Designing a nanobody against fungal nuclear transport factor 2

A protein surface that mixes oily and charged groups poses an awkward problem: a binder has to cover the hydrophobic parts without stripping water from polar groups and leaving them unpaired. This site on fungal nuclear transport factor 2 was such a surface. One helix displayed isoleucine and phenylalanine among glutamate, lysine and histidine, with a strand's tryptophan and a loop's aspartate nearby.

Target sequence: MSDFQAIAVEFVKHYYNTFDTDRASLVGLYRDNSMLTFQGSQHLGAASIAEKLVSLPFQKVQHHYNPPDAQPTANGIIVLVTGQLAVDGDADRPLGFSQAFHLVQDPAGQWFVYNDIFNLVVV

Starting nanobody: QVQLVETGGGLVQAGGSLRLSCVASGGTVSTYSMGWFRQAPGKERDFVAGILSGSDTTYYQDSVKGRFTISRDNAKNTVYLQMNSLKPEDTAVYYCKALRFTSDGGLKLIDVWGRGTLVTVSS

In silico complex, binder last:
Amino acid sequence: MSDFQAIAVEFVKHYYNTFDTDRASLVGLYRDNSMLTFQGSQHLGAASIAEKLVSLPFQKVQHHYNPPDAQPTANGIIVLVTGQLAVDGDADRPLGFSQAFHLVQDPAGQWFVYNDIFNLVVV
Amino acid sequence: QVQLVETGGGLVQAGGSLRLSCVASGGTVSTYSMGWFRQAPGKERDFVAGILSGSDTTYYQDSVKGRFTISRDNAKNTVYLQMNSLKPEDTAVYYCKALRFTSDGGLKLIDVWGRGTLVTVSS
């Protein structure tokens, strides 16, 4: 496992733990220039992204993801995650998903999610 | 701030064994994903082994699989690297690393290294 792969694994763990416990707090991971594409719908900026995530129609969610794949980019790390999520305790009807992140550092060295692409996967 | 101190390095004959220790202070080792890296003279720092926070899932560089074992002792706030069947090419300075993302005023990566411990494997 390379250093960028280790960072990606730790990020994914942090991201989904935050999502599954308090997804409103995810606003802090994004910036004004971040973009989320959720099922083809684009949301620009941390406030719009957080609003979309909070609006999702589940009270409880758990992500059960496979080990992510990662690659270094010029100023960050691209991460691909696949897995399933269970909604409102219904583990008998899990939803497949894929999600791509582009993690970047600002000039002060602080990380943020620059790009985020999420799709449910219908099998 | 978490701080890491490695011990247990030294001179050993080929085929021998060593156990490295990484003692954490200023933080709880179980909340971090922990890893061992090594740097041979004139080479880049290379991943050796890692253990994830939470699940304790372990990862190994192919060249050390079956010979090295990473483990965590939460009561002692310590991560170990048991190195068996040592070879001259294992000679390096070994570094312990702690890795965690937090959401404190934004997405922050805690990426802390120890000072390293020298392992010399003689033929």
């Amino acid at each position: 496992m390379s250093d960028f792969q280790a960072i990606a694994v730790e990020f994914v763990k942090h991201y989904y733990n935050t999502f599954d416990t308090d997804r409103a707090s995810l606003v802090g991971l994004y910036r004004d220039n971040s973009m989320l594409t959720f099922q083809g719908s684009q949301h620009l900026g941390a406030a719009s992204i957080a609003e979309k995530l909070v609006s999702l129609p589940f009270q409880k969610v758990q992500h059960h993801y496979n080990p992510p794949d990662a690659q270094p980019t010029a100023n960050g790390i691209i991460v691909l995650v696949t897995g399933q999520l269970a909604v409102d305790g219904d583990a008998d009807r899990p939803l497949g998903f894929s999600q791509a992140f582009h993690l970047v550092q600002d000039p002060a060295g602080q990380w943020f999610v620059y790009n985020d692409i999420f799709n449910l996967v219908v099998v | 701030q978490v701080q890491l101190v490695e011990t247990g390095g030294g001179l050993v004959q080929a085929g021998g064994s060593l156990r490295l220790s990484c003692v954490a202070s200023g933080g709880t080792v179980s909340t971090y994903s922990m890893g061992w890296f090594r740097q041979a003279p004139g080479k880049e720092r290379d991943f050796v082994a890692g253990i994830l926070s939470g699940s304790d899932t372990t990862y190994y560089q192919d060249s050390v699989k079956g010979r090295f074992t990473i483990s965590r002792d939460n009561a002692k706030n310590t991560v170990y690297l048991q190195m068996n069947s040592l070879k001259p090419e294992d000679t390096a300075v070994y570094y312990c690393k702690a890795l965690r993302f937090t959401s404190d005023g934004g997405l922050k990566l805690i990426d802390v290294w120890g000072r390293g411990t020298l392992v010399t494997v003689s033929s």

All structures were computed, and each mutation's effect was inferred from the predicted interface rather than measured. Residues were numbered sequentially along each chain, not by an antibody scheme. Each mutant was built on the best design so far, called the template, and only improvements were carried forward.

The first mutant was F101L, in the nanobody's third binding loop, CDR3. Phe101 lay against the target's Ile7, Glu10, Phe11, His14 and Trp111. Once the mutation was made, the predicted interaction was severely undermined. The nanobody could no longer be placed reliably, suggesting that leucine, though hydrophobic, could not replace a broad, flat ring among aromatic neighbours.

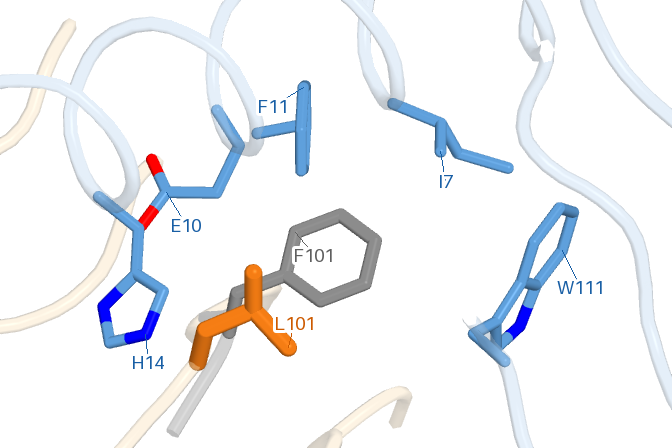
F101L laid onto the template's pose, with the old side chain gray, the new one orange, and target Ile7, Glu10, Phe11, His14 and Trp111 blue. Throughout, dashed lines are the polar contacts of just the one model drawn; the text follows the consensus of the predictions, so the two can differ.

K108R/I110L changed two CDR3 residues that had no consistent target contact. Benchmarked against the template, this mutant ranked lower for predicted binding. Arg108 grazed the target's Gln110, while Leu110 found no steady partner. The nanobody's Leu99 also lost its packing on target Ile7, a possible cause that could not be assigned to either mutation alone.

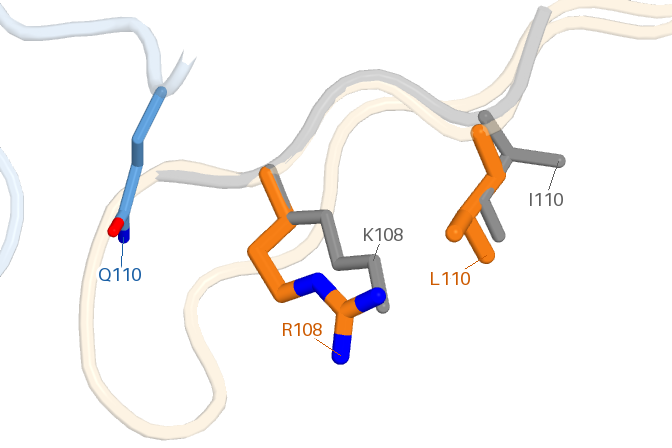
K108R/I110L with target Gln110.

T102N replaced a CDR3 threonine that only brushed the target's His14. When it was introduced, the modelled complex was much weaker, with no dependable binding arrangement. So faint a contact did not explain the loss, although threonine's branched side chain may have helped shape the loop.

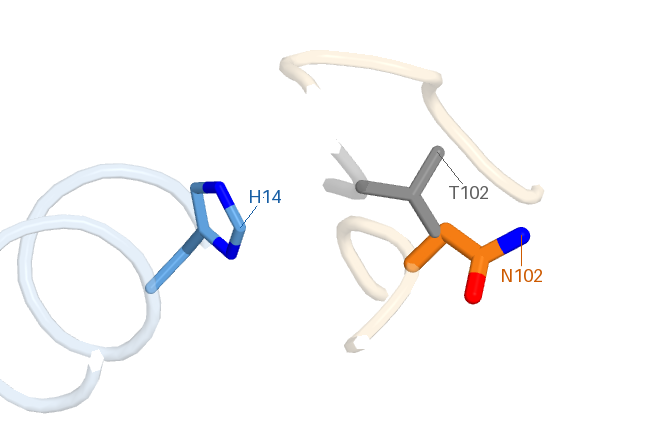
T102N with target His14.

L109W enlarged a CDR3 leucine that rested on the target's Ile7 and Trp111. Once tryptophan was in place, the computed interaction was badly undermined. No trustworthy pose emerged, perhaps because the rigid double ring was too bulky for the space.

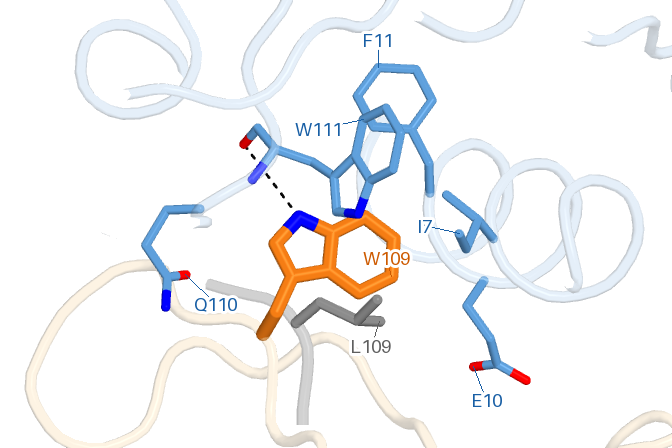
L109W with target Ile7, Glu10, Phe11, Gln110 and Trp111.

F101T returned to the ring that spanned the target's helix and Trp111. Against the template, it ranked far lower for predicted binding, and its placement was uncertain. Small, polar threonine probably covered too little of the patch.

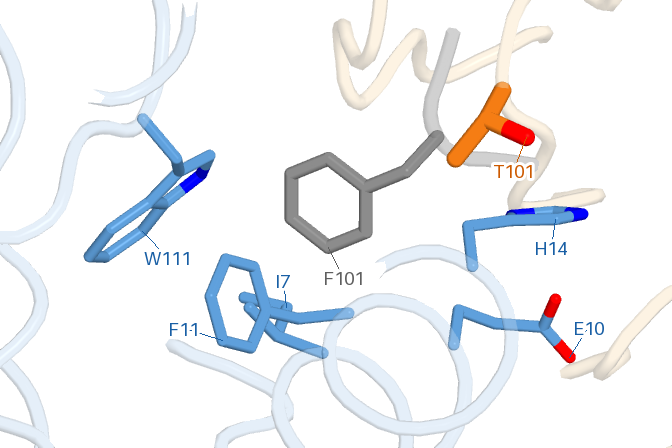
F101T with target Ile7, Glu10, Phe11, His14 and Trp111.

R100G removed a CDR3 side chain that just reached the target's Glu10. With glycine introduced, the predicted complex was far weaker and lacked a clear geometry. The lost contact seemed too small to account for this, so arginine may have supported the loop's conformation.

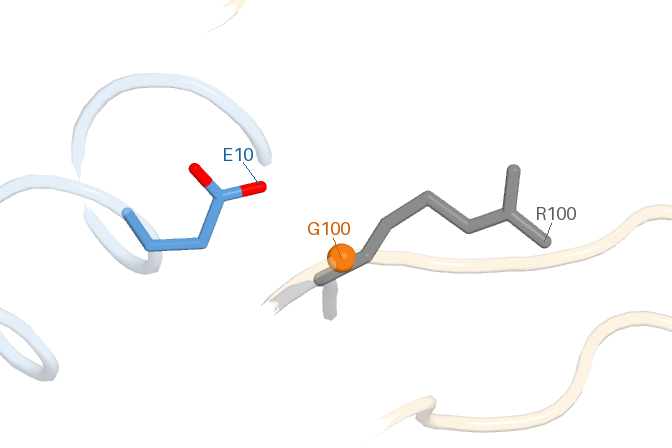
R100G laid onto the template's pose, with target Glu10.

S103Q lengthened a CDR3 residue that hydrogen-bonded to the target's His14. Once it was made, the predicted interaction was strengthened, and this mutant became the template. Gln103 kept that bond, packed against the target's His14 and Leu29, and added a hydrogen bond to the backbone of Ser25. Its longer reach apparently outweighed a lost contact between nanobody Tyr59 and target Met1.

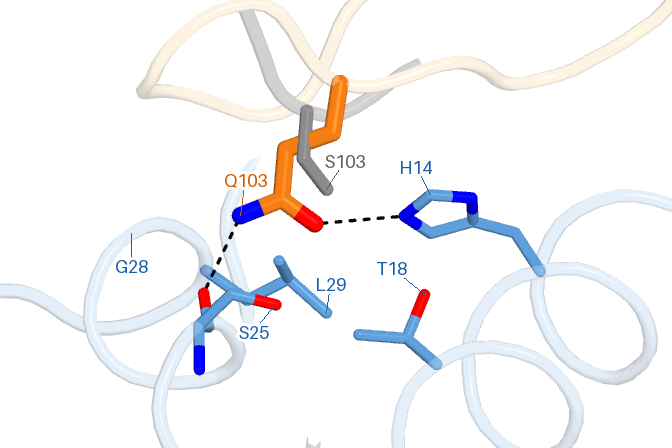
S103Q with target His14, Thr18, Ser25, Gly28 and Leu29.

F101L/L107Y removed the ring at 101 and added one at CDR3 position 107, where leucine touched the target's Phe11, Leu29 and Trp111. Benchmarked against the new template, the pair ranked far lower for computed binding and could not be positioned with confidence. F101L had been damaging alone, so tyrosine's own effect remained unknown, beyond its failure to compensate.

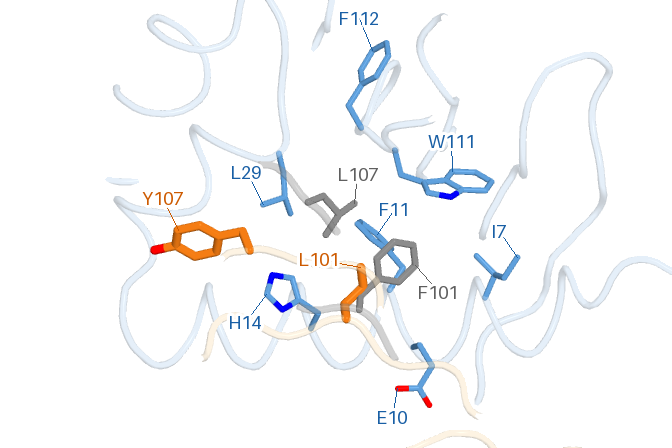
F101L/L107Y laid onto the template's pose, with target residues including Phe11, His14, Leu29 and Trp111.

F101R put a positive charge where phenylalanine met the target's Glu10 and its hydrophobic neighbours. When arginine was introduced, the modelled complex was much weaker, with no reliable pose. Any attraction to Glu10 probably could not repay losing the ring and burying a charge.

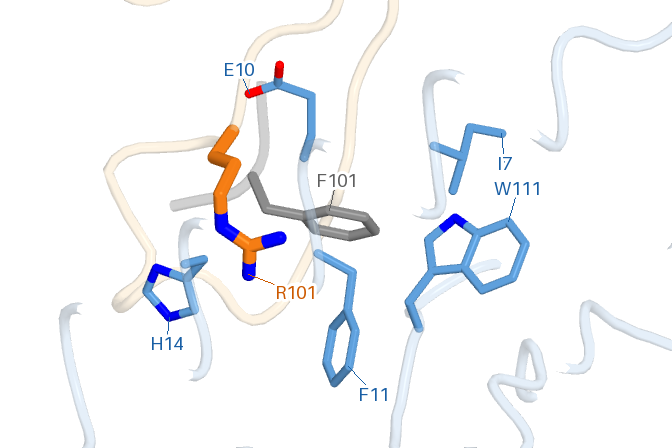
F101R laid onto the template's pose, with target Ile7, Glu10, Phe11, His14 and Trp111.

L107Q exchanged the leucine lying on the target's Phe11, Leu29 and Trp111 for a polar residue of similar size. Once the swap was made, the predicted interaction was greatly undermined. No convincing arrangement remained, plausibly because an amide gives up water for little return among nonpolar side chains.

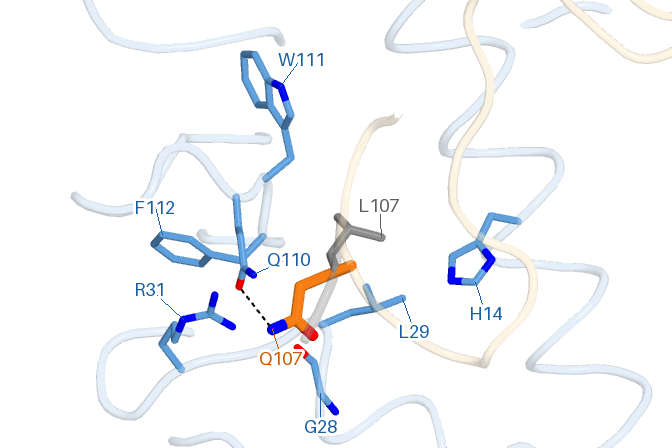
L107Q with target residues including His14, Leu29, Trp111 and Phe112.

Q103Y replaced the glutamine that linked the target's His14, Ser25 and Leu29. Compared with the template, it ranked lower for predicted binding. Tyr103 leaned on target Gly28 and made neither of glutamine's hydrogen bonds, which was the likely cost. Elsewhere, nanobody Leu107 gained a backbone hydrogen bond with target Trp111, while nanobody Asp111 came close to the like-charged target Asp3.

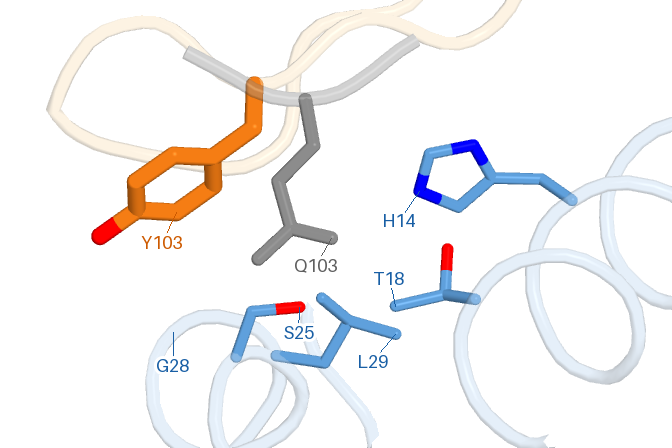
Q103Y with target His14, Thr18, Ser25, Gly28 and Leu29.

T31R altered a CDR1 residue whose backbone hydrogen-bonded to the target's Lys13. When it was introduced, the complex was about the same in predicted strength, and the template kept threonine. Arg31 preserved the bond, as might be expected of a backbone contact, although nanobody Leu109 lost touch with target Ile7.

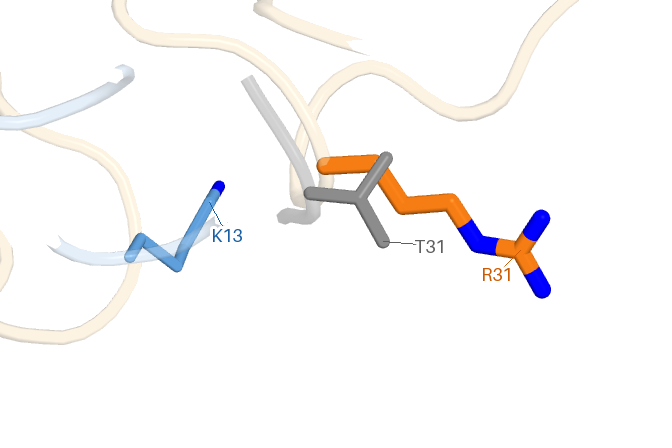
T31R with target Lys13.

R100S shortened the arginine that, in this template, skimmed the target's Glu10 and Lys13. Once serine was in place, the computed interaction was sharply undermined. Ser100 still brushed Glu10, and nanobody Leu52 gained contact with target Gln5, so the contacts offered no explanation. Together with R100G, the result suggested an indirect role for arginine.

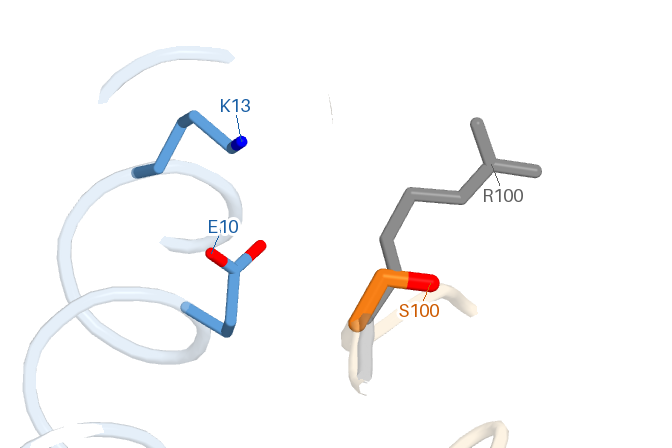
R100S with target Glu10 and Lys13.

L52Q changed a CDR2 leucine that covered Ala6 and Val9 on the target's helix. Benchmarked against the template, it ranked lower for modelled binding. Gln52 retained only the Val9 contact, and nanobody Asp111 approached target Asp3. The amide was probably a poorer match for these small hydrocarbon side chains.

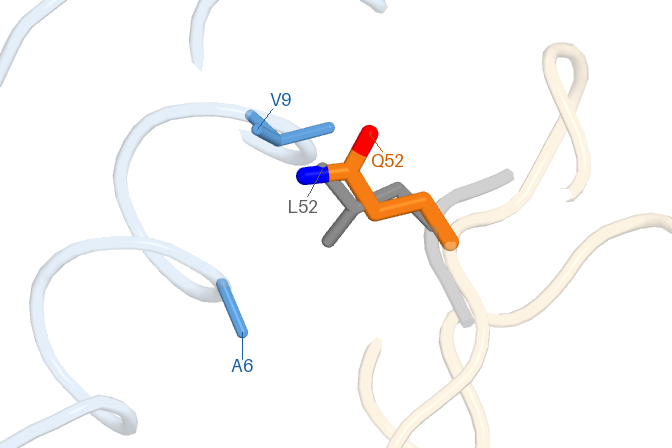
L52Q with target Ala6 and Val9.

L99Y replaced a CDR3 leucine that sat against the target's Ala6, Ile7 and Glu10. When tyrosine was introduced, the predicted complex was tighter, making this the new template. Tyr99 gave up Glu10 but kept Ala6 and Ile7, and it both packed against and hydrogen-bonded to Asp3. A ring tipped with a hydroxyl seemed to suit this boundary between oily and charged surface. Nanobody Ser33 also gained packing on target Ala6, as did framework Phe47 on target Ser2 and Asp3, while nanobody Leu109 lost contact with target Trp111.

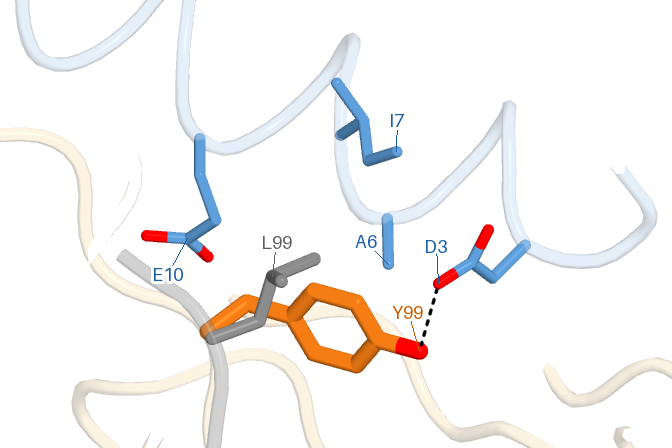
L99Y with target Asp3, Ala6, Ile7 and Glu10.

T28A/I110L changed a CDR1 and a CDR3 residue, neither in sustained contact with the target. Once both mutations were made, the predicted interaction was strengthened, and both were kept. Neither new residue made a steady contact, so the gain went unexplained. I110L had appeared in a lower-ranked pair earlier, but neither mutation was tested alone.

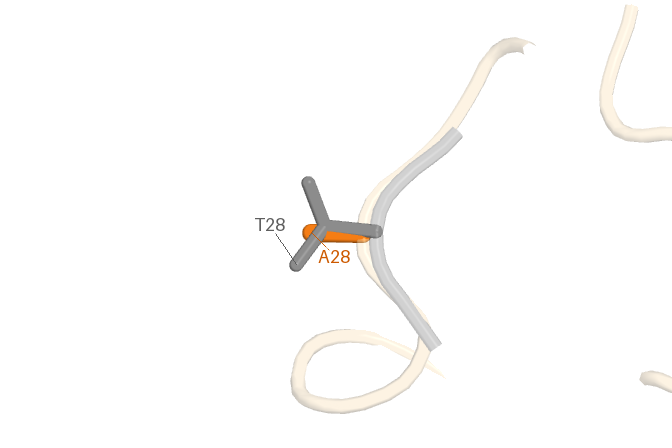
T28A, with no target residue close enough to be drawn.

This last mutant was the best overall. It carried T28A/L99Y/S103Q/I110L, had a confidently modelled interface, and ranked far above the starting nanobody for predicted binding.

Final nanobody: QVQLVETGGGLVQAGGSLRLSCVASGGAVSTYSMGWFRQAPGKERDFVAGILSGSDTTYYQDSVKGRFTISRDNAKNTVYLQMNSLKPEDTAVYYCKAYRFTQDGGLKLLDVWGRGTLVTVSS

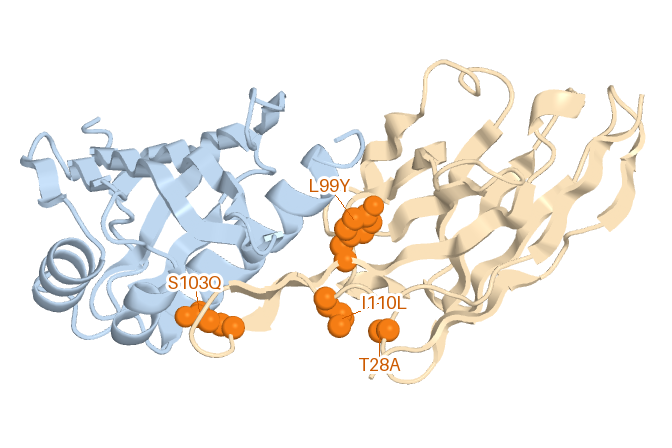
The final complex, with the target pale blue, the nanobody pale orange, and side chains that differ from the start as orange spheres.

For this target, the predictions favored a hydrophobic centre built from CDR3: a phenylalanine ring at 101 over the target's Ile7, Phe11, His14 and Trp111, and leucine at 107 against its Phe11, Leu29 and Trp111. Leucine at nanobody position 52 extended that cover along the helix. Around the edges, they favored side chains long enough to both pack and hydrogen-bond, with Gln103 reaching the target's His14 and Ser25, and Tyr99 joining the nanobody's salt-bridging Lys97 at target Asp3.

The predictions argued against smaller or charged replacements at 101, polar glutamine at 52 or 107, and bulky rings at 103 or 109. They also favored leaving the nanobody's Arg100 and Thr102 alone: both made little contact with the target, yet every replacement tried carried a large predicted cost.